The target is a Nudix hydrolase domain-containing protein from Actinomycetes.

Target sequence: MSRIRNIAVGLPVREGHVLALRGSDPARGIEFYRAIGGGIEFGETAEEALRREFREELGCDLDSVELLTVTQNIFTYDARPGHEIAHVFLVSSAYLDAVPLGATLAILDEGSPVEWVPIDALRGGERPLFPEGLVELL

Starting binder sequence: LSEYLRNPEVKTAIRSALQDLLVLVQSGDTDAAEARLRELLRGDPNAERLFDEAMEAIRANAGDEERVIQLAARFYRRVFYEQ

Modelled complex:
């Protein structure tokens, strides 16, 4: 059953880089970056969901959280339709800031790599950043 | 899965220490991260044994960043989701 999801995503930004998950969609034949975050659970605010997702996915706390916008994403991934209301936050974390820009972290539940990505490279378009339009906020 | 490891704060600390390990594998100096993880896993002999196996594999594959990530993720899943 197709449903509209509310998600919270965070954009850690540092020295012209944003931290993002590296992924692929074999059905579309593309590689991409995705903002870190996940679904808002019943009874959570978007900020609460965001803080929970960073602890669950990366094992870190966020030092600052600023709502930038709420946007809609209607898309296809892995040949399946998706529809999300994305609550987009600018975030900072002393833990993440201490990670060398060339290092790779992981979403341990998935084994997905997470890395600091030059924002200029995202504007070049070789690997898009999802949700769409987020690079424009950077 | 022991009651200690079900504690969300302990689970978060283990995730953070595994991230530190991934970063340090690139520099080749993993001793502090390994020691930290052994302390966090103390009290669960099965998790300690799984960590020993994972570290042996990680050291053998230290030059292969993607393989190291997969090995660390496998360890994490085996401790928290597969027992």

All structures and outcomes described here are computed predictions, and none has been measured in an experiment.

What happens when the binder's first helix takes the substitutions T12E and S16F? The mutant is predicted to bind more weakly than the starting design. Binder T12 rests against target G59, whereas E12 forms a salt bridge with target R55. F16 lies against target Y95 but lacks the backbone hydrogen bond that S16 makes to it. The new contacts may be a poor trade for the close fit of the smaller residues. The starting design remains the template, the best design so far, on which the next mutant is built.

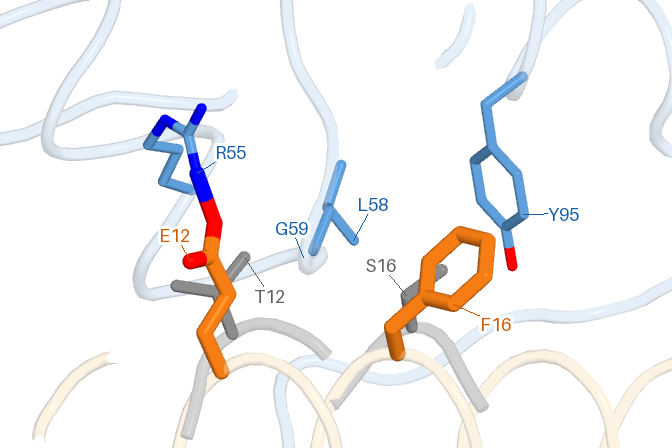
T12E and S16F near target R55, G59 and Y95, with old side chains in gray, new ones in orange and target residues in blue. Here and below, any dashes link polar atoms that lie close in one sampled model; the text follows the consensus of the predictions, so the two can differ.

How does A73S, in the fourth helix, affect the design? It is predicted to boost binding, and this mutant becomes the template. Alanine simply touches target L108. Serine keeps that contact and adds hydrogen bonds to the backbone of target L108 and G111, while binder R77 and Y81 pick up contacts with target D109. The likely benefit is a hydroxyl that can pair with exposed backbone while taking up little extra room.

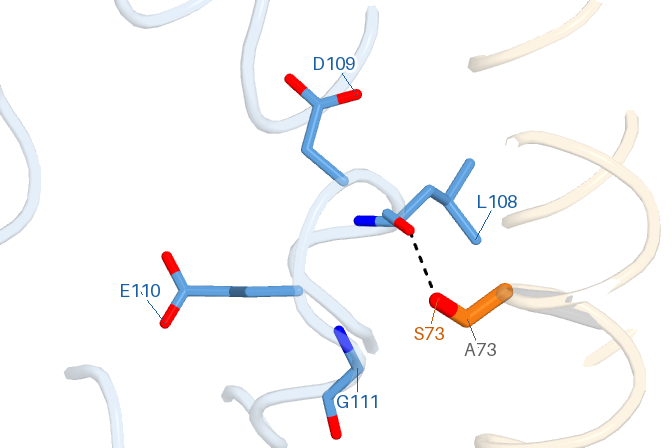
A73S beside target L108, D109, E110 and G111.

What about E65V and Y76F, on the same helix? The modelled interaction gets much stronger, and both are carried forward. V65 gives up glutamate's hydrogen bond to target T104 but still sits against it, and F76 covers target L108 as tyrosine did. Shedding polar groups may make these positions easier to bury, though the two effects cannot be separated. Elsewhere, binder R15 gains a salt bridge with target D109 and a contact with target L58, binder Q26 reaches target T104, and binder L22 leaves target L105.

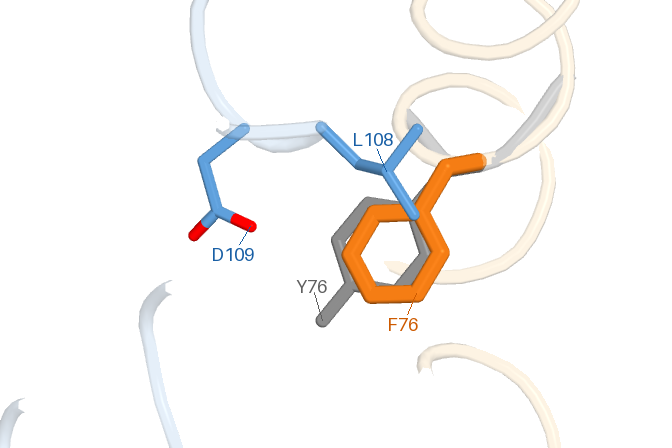
Y76F next to target L108 and D109.

Where do Q19V and E66Y take the design? By the model, this mutant is far less likely to bind, so the template stands. In the template, Q19 lies along target L105 and hydrogen-bonds to the backbone of target A106, while E66 pairs with target R22. The mutant cannot be placed reliably on the target, so its contacts are unknown. Valine's side chain cannot make that hydrogen bond and tyrosine cannot make that salt bridge, and either loss could contribute.

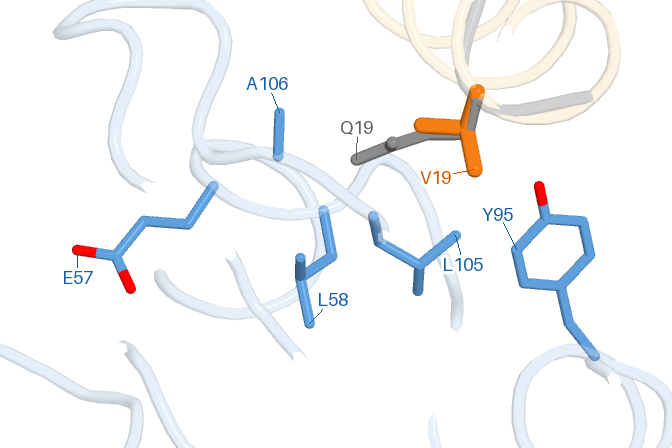
Q19V laid onto the template's pose, near target Y95, L105 and A106.

Does D20Q, in the first helix, make a difference? Predicted binding is about the same, and the template keeps D20. The aspartate presses against target Y95 and hydrogen-bonds to it, whereas glutamine only grazes it. Binder L22 meanwhile regains target L105. Either the bond to the tyrosine is worth little or the recovered contact offsets it.

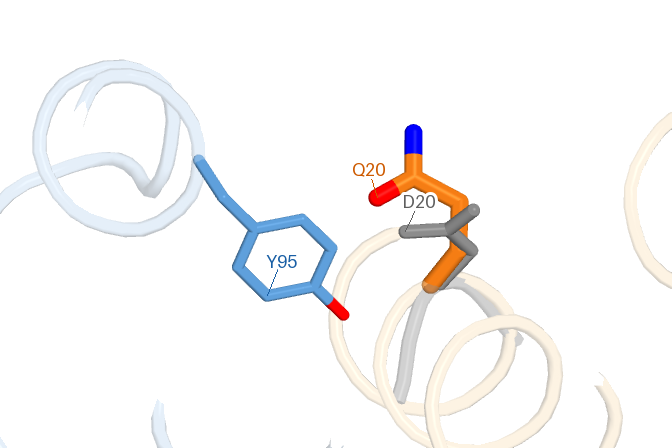
D20Q alongside target Y95.

How does the pair L18A and E66S fare? It performs on a par with the template in silico and is not kept. Alanine scarcely reaches target L108, which L18 rests on, and serine gives up the salt bridge to target R22. Other contacts shuffle: binder L22, for instance, settles on target L105 and A106, while binder V23 leaves target P100. Neither the leucine nor the salt bridge appears essential, which suggests that the Q19V and E66Y result involves more than a lost charge pair.

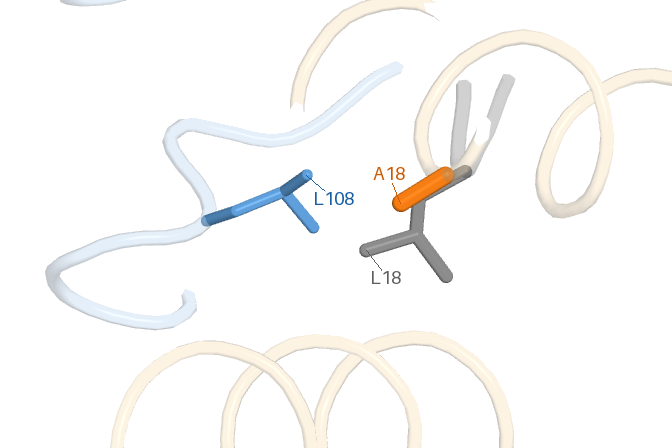
L18A beside target L108.

What do F76V and Y81R do near the end of the fourth helix? The modelled interaction hardly changes, and the template stays. V76 still meets target L108 and also touches target D109, but R81 has no lasting contact to replace Y81's hydrogen bond to that aspartate. Binder Q19 gains contacts while binder R15 and S73 lose some, so the changes may cancel. An aromatic ring does not seem to be required at position 76.

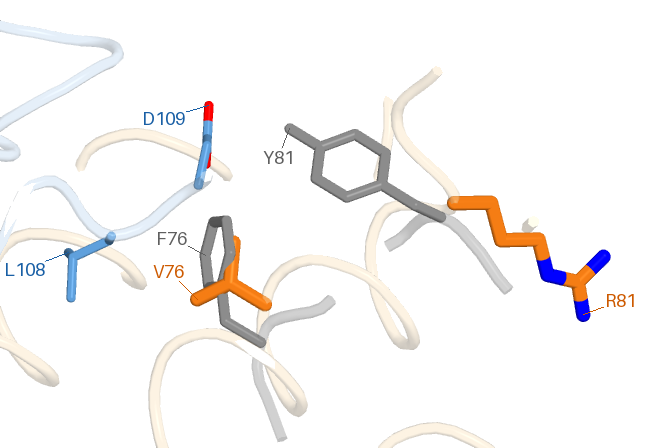
F76V and Y81R near target L108 and D109.

And if F76V is paired with S73M? That combination is predicted to diminish binding sharply, and it is set aside. No dependable bound arrangement emerges to compare with the template, where S73 bonds to the target backbone and F76 covers target L108. Because F76V is tolerated alongside Y81R, suspicion falls on S73M. Methionine has no hydroxyl to offer target L108 and G111, and is probably too long for a site that accepts alanine and serine.

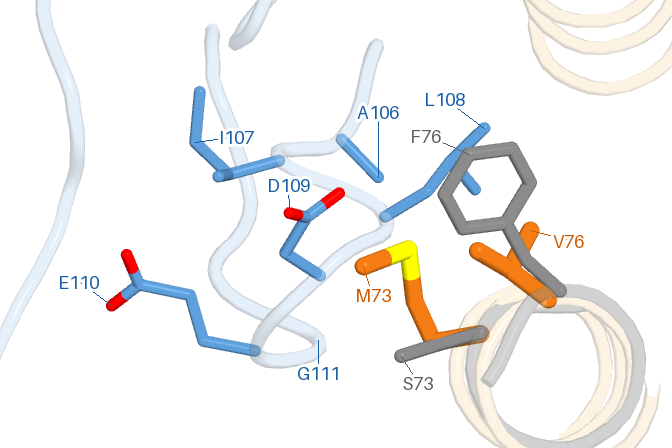
S73M and F76V laid onto the template's pose, beside target A106 through G111.

What comes of S16V with R77V? This mutant underperforms the template in silico and goes no further. V16 touches target G59 and Y95, without the backbone hydrogen bond that serine makes to Y95. V77 still contacts target D109, but puts a nonpolar group beside an acid where there was a positive charge. Binder R15 also loses its bond to the backbone of target R55. Poorer polar pairing at either site could account for the decline.

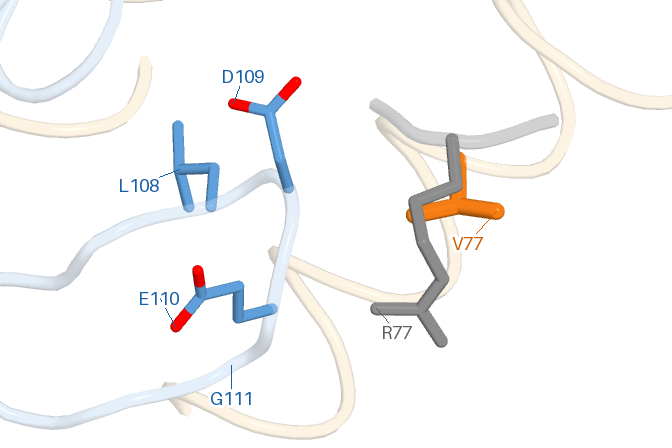
R77V near target L108, D109, E110 and G111.

How do L24A in the first helix and A72L in the fourth play out? The mutant is predicted to bind more tightly and takes over as the template. Position 24 has no persistent target contact with either side chain, and position 72 only brushes target L108 before and after. Binder L22 gains target L105 and A106, while binder R15, I69 and R77 give up some packing. These contacts do not explain the gain, which might come from how the binder's helices fit together.

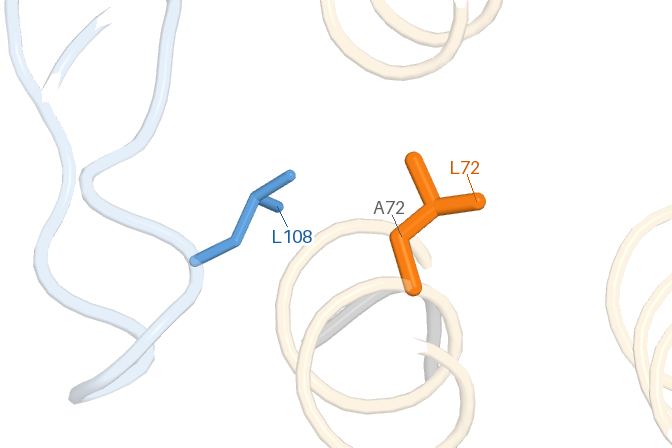
A72L next to target L108.

What is the effect of L18Q together with I69T? The modelled interaction gets much weaker, and neither is retained. I69 spreads across target A106, G111 and P113, but the smaller threonine reaches only G111. Q18 still touches target L108, now with a polar side chain. Binder Q70 also loses its hydrogen bond to target G111, and binder F76 comes off target L108. Making both positions more polar seems to loosen a largely hydrophobic patch, though the share of each is unknown.

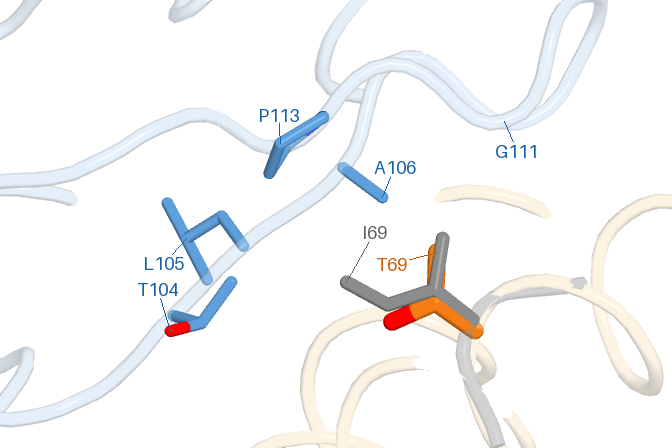
I69T among target T104, A106, G111 and P113.

How does the first helix respond to R15L and L22R? Binding becomes far less likely, by the model, and the template is unchanged. In the template, R15 hydrogen-bonds to the backbone of target R55 and E56 and pairs with target D109, while L22 lies on target L105 and A106. The mutant's position is too uncertain to read contacts from. Plausibly, leucine leaves polar partners unsatisfied, arginine brings a charge onto a nonpolar surface, or both.

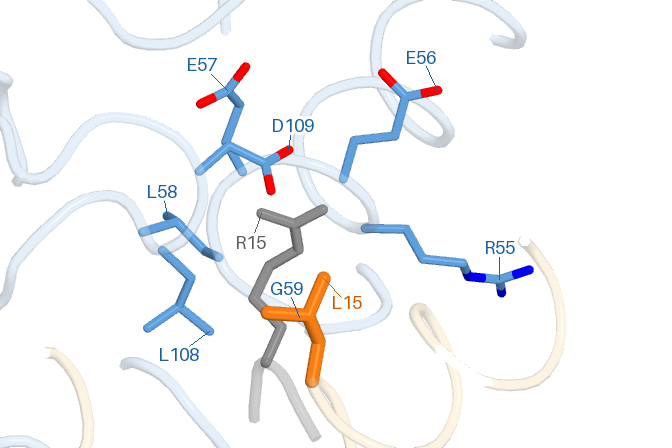
R15L near target R55, E56, L58 and D109.

What about asparagine at two sites, with R15N and Q19N? This mutant outperforms the template in silico and replaces it. N15 keeps the hydrogen bond to the backbone of target E56 and the contacts with target L58 and G59, but drops the bond to target R55 and the salt bridge to target D109. N19 engages target L105 and A106 just as glutamine did. Binder S16 gains contact with target Y95, and binder V23 with target A103. Shorter side chains may let the helix seat more closely, with less flexibility to lose on binding.

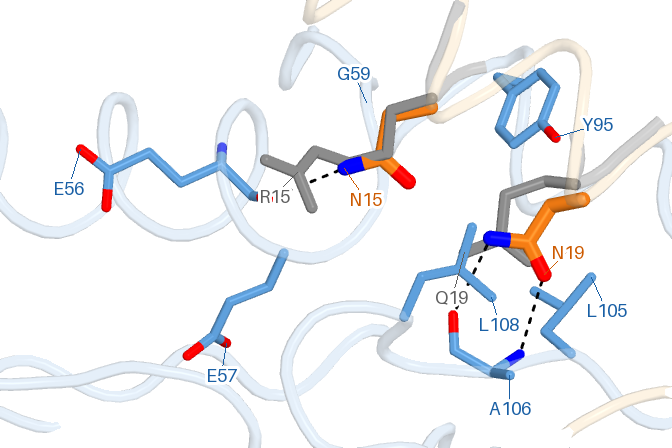
R15N and Q19N with target E56, G59, Y95, L105 and A106.

What if T12A is combined with the reversal N15R? The pair is predicted to diminish binding, so T12 and N15 stay. Threonine sits against target R55 and G59, which alanine hardly reaches. R15 keeps the bond to the backbone of target E56 and restores the salt bridge to target D109, but lacks asparagine's contact with target L58. Either substitution could be responsible, and the salt bridge is evidently not enough to make up the difference.

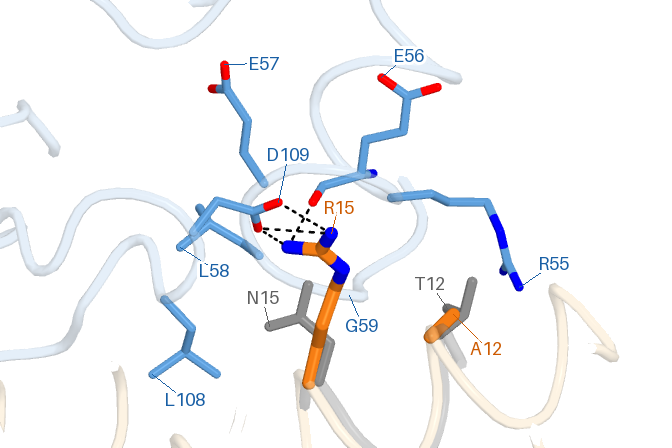
T12A and N15R near target R55, E56, G59 and D109.

Do E9D and R67L shift the prediction? The mutant is about as likely to bind as the template, by the model, and is not adopted. D9 makes the same salt bridge to target R55 as E9, so the shorter acid appears to serve equally well. Position 67, on the fourth helix, has no regular partner on the target as either arginine or leucine.

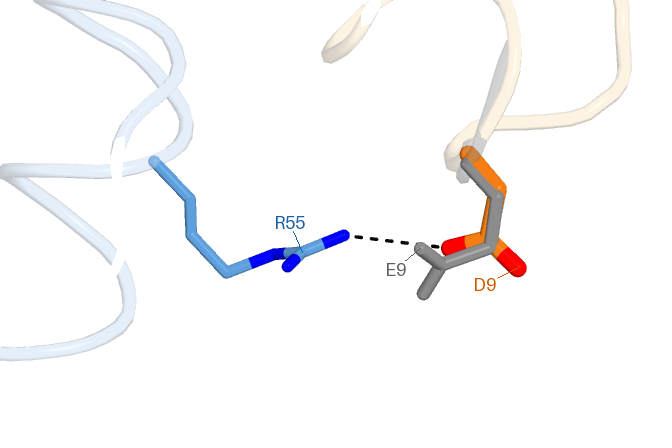
E9D beside target R55.

What does T12Y do on its own? The modelled interaction holds level, and the template keeps threonine. Tyrosine stays against target R55 and swaps target G59 for E56, while binder L22 loses touch with target A106. The position seems to have room for a large ring without gaining anything from it.

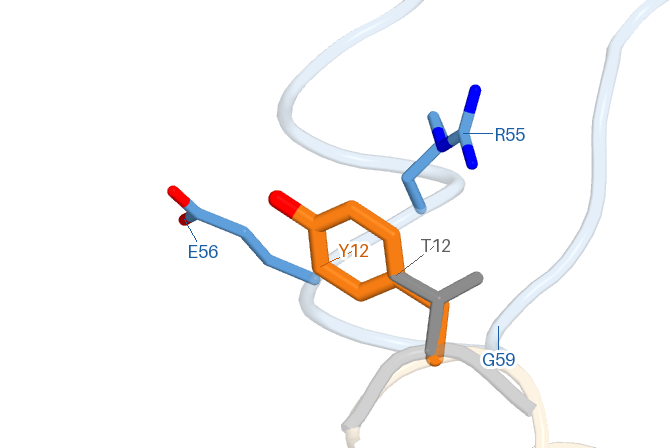
T12Y near target R55, E56 and G59.

How do N15F and Q26S compare with the template? The mutant is predicted to bind much more weakly and is dropped. F15 spreads over target E57, L58, G59, I107 and L108, but cannot make asparagine's hydrogen bond to the backbone of target E56. S26 loses glutamine's contacts with target A103 and T104, including a bond to the T104 backbone, and binder S16 no longer packs against target Y95. The added nonpolar contact apparently cannot replace the lost backbone bonds.

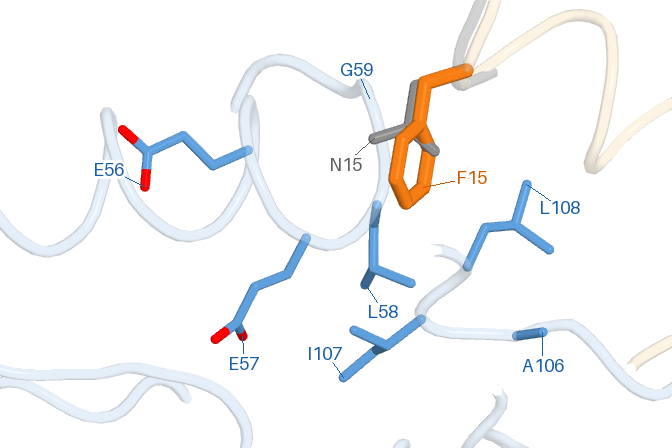
N15F among target E56, E57, L58, G59, I107 and L108.

What happens when Q26S comes with L18Y? This mutant underperforms by a wide margin in silico, leaving the template in place. The binder settles on the target in a different pose. Where L18 touches target L108, Y18 meets target L105 and bonds to the backbone of target T104, and position 26 moves from target A103 and T104 to the backbone of target A98. Both mutants carrying Q26S fare badly, which hints that the glutamine matters, though neither isolates it.

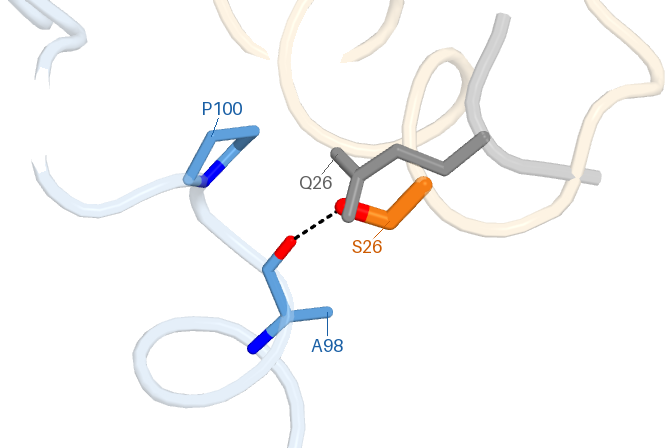
Q26S near target A98 and P100, with the template laid onto the mutant's pose.

The best design overall is the template that emerges from R15N and Q19N, which also carries L24A, E65V, A72L, A73S and Y76F. It is predicted to bind far more tightly than the starting design, and its interface is modelled with confidence.

Final binder sequence: LSEYLRNPEVKTAINSALNDLLVAVQSGDTDAAEARLRELLRGDPNAERLFDEAMEAIRANAGDVERVIQLLSRFFRRVFYEQ

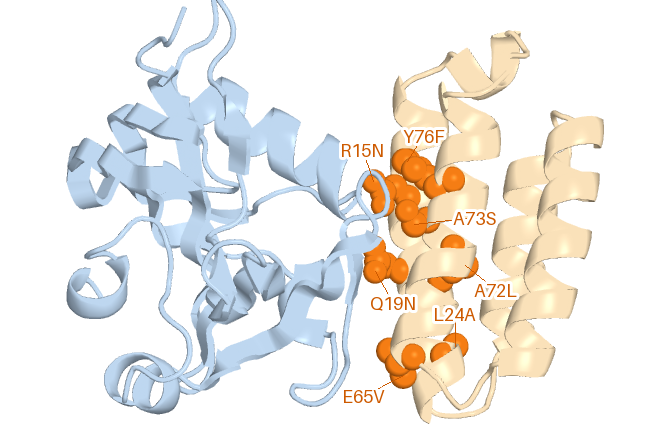
The whole final complex, with the target in pale blue, the binder in pale orange and the side chains that differ from the start as orange spheres.

Against this target, the predictions favor a pair of helices that combine hydrogen bonds to exposed backbone with nonpolar packing. Polar side chains supply the bonds: binder N15 to target E56, N19 to target A106, Q26 to target T104, Q70 to target G111, and S73 to target L108 and G111. Serine at 73 is the only gain traced to a single substitution, while the short asparagines at 15 and 19 are favored as a pair. Binder S16 fits against target G59 and Y95, and both mutants that make it hydrophobic, each with another change, fall behind.

The favored packing places binder L22 on target L105 and A106, V65 on target T104, I69 across target A106, G111 and P113, and L18 and F76 on target L108. Smaller nonpolar residues can be tolerated at 18 and 76. Salt bridges seem to matter less: either acid serves at binder position 9, and those to target R22 and D109 can be given up.

The predictions argue against bulk at binder position 73, hydrophobic replacements at 15, 16 and 19, polar or charged residues at 18, 22 and 69, and shortening Q26 to serine. Each of these warnings rests on paired substitutions, but together they favor keeping the backbone hydrogen bonds intact and the packing around them nonpolar.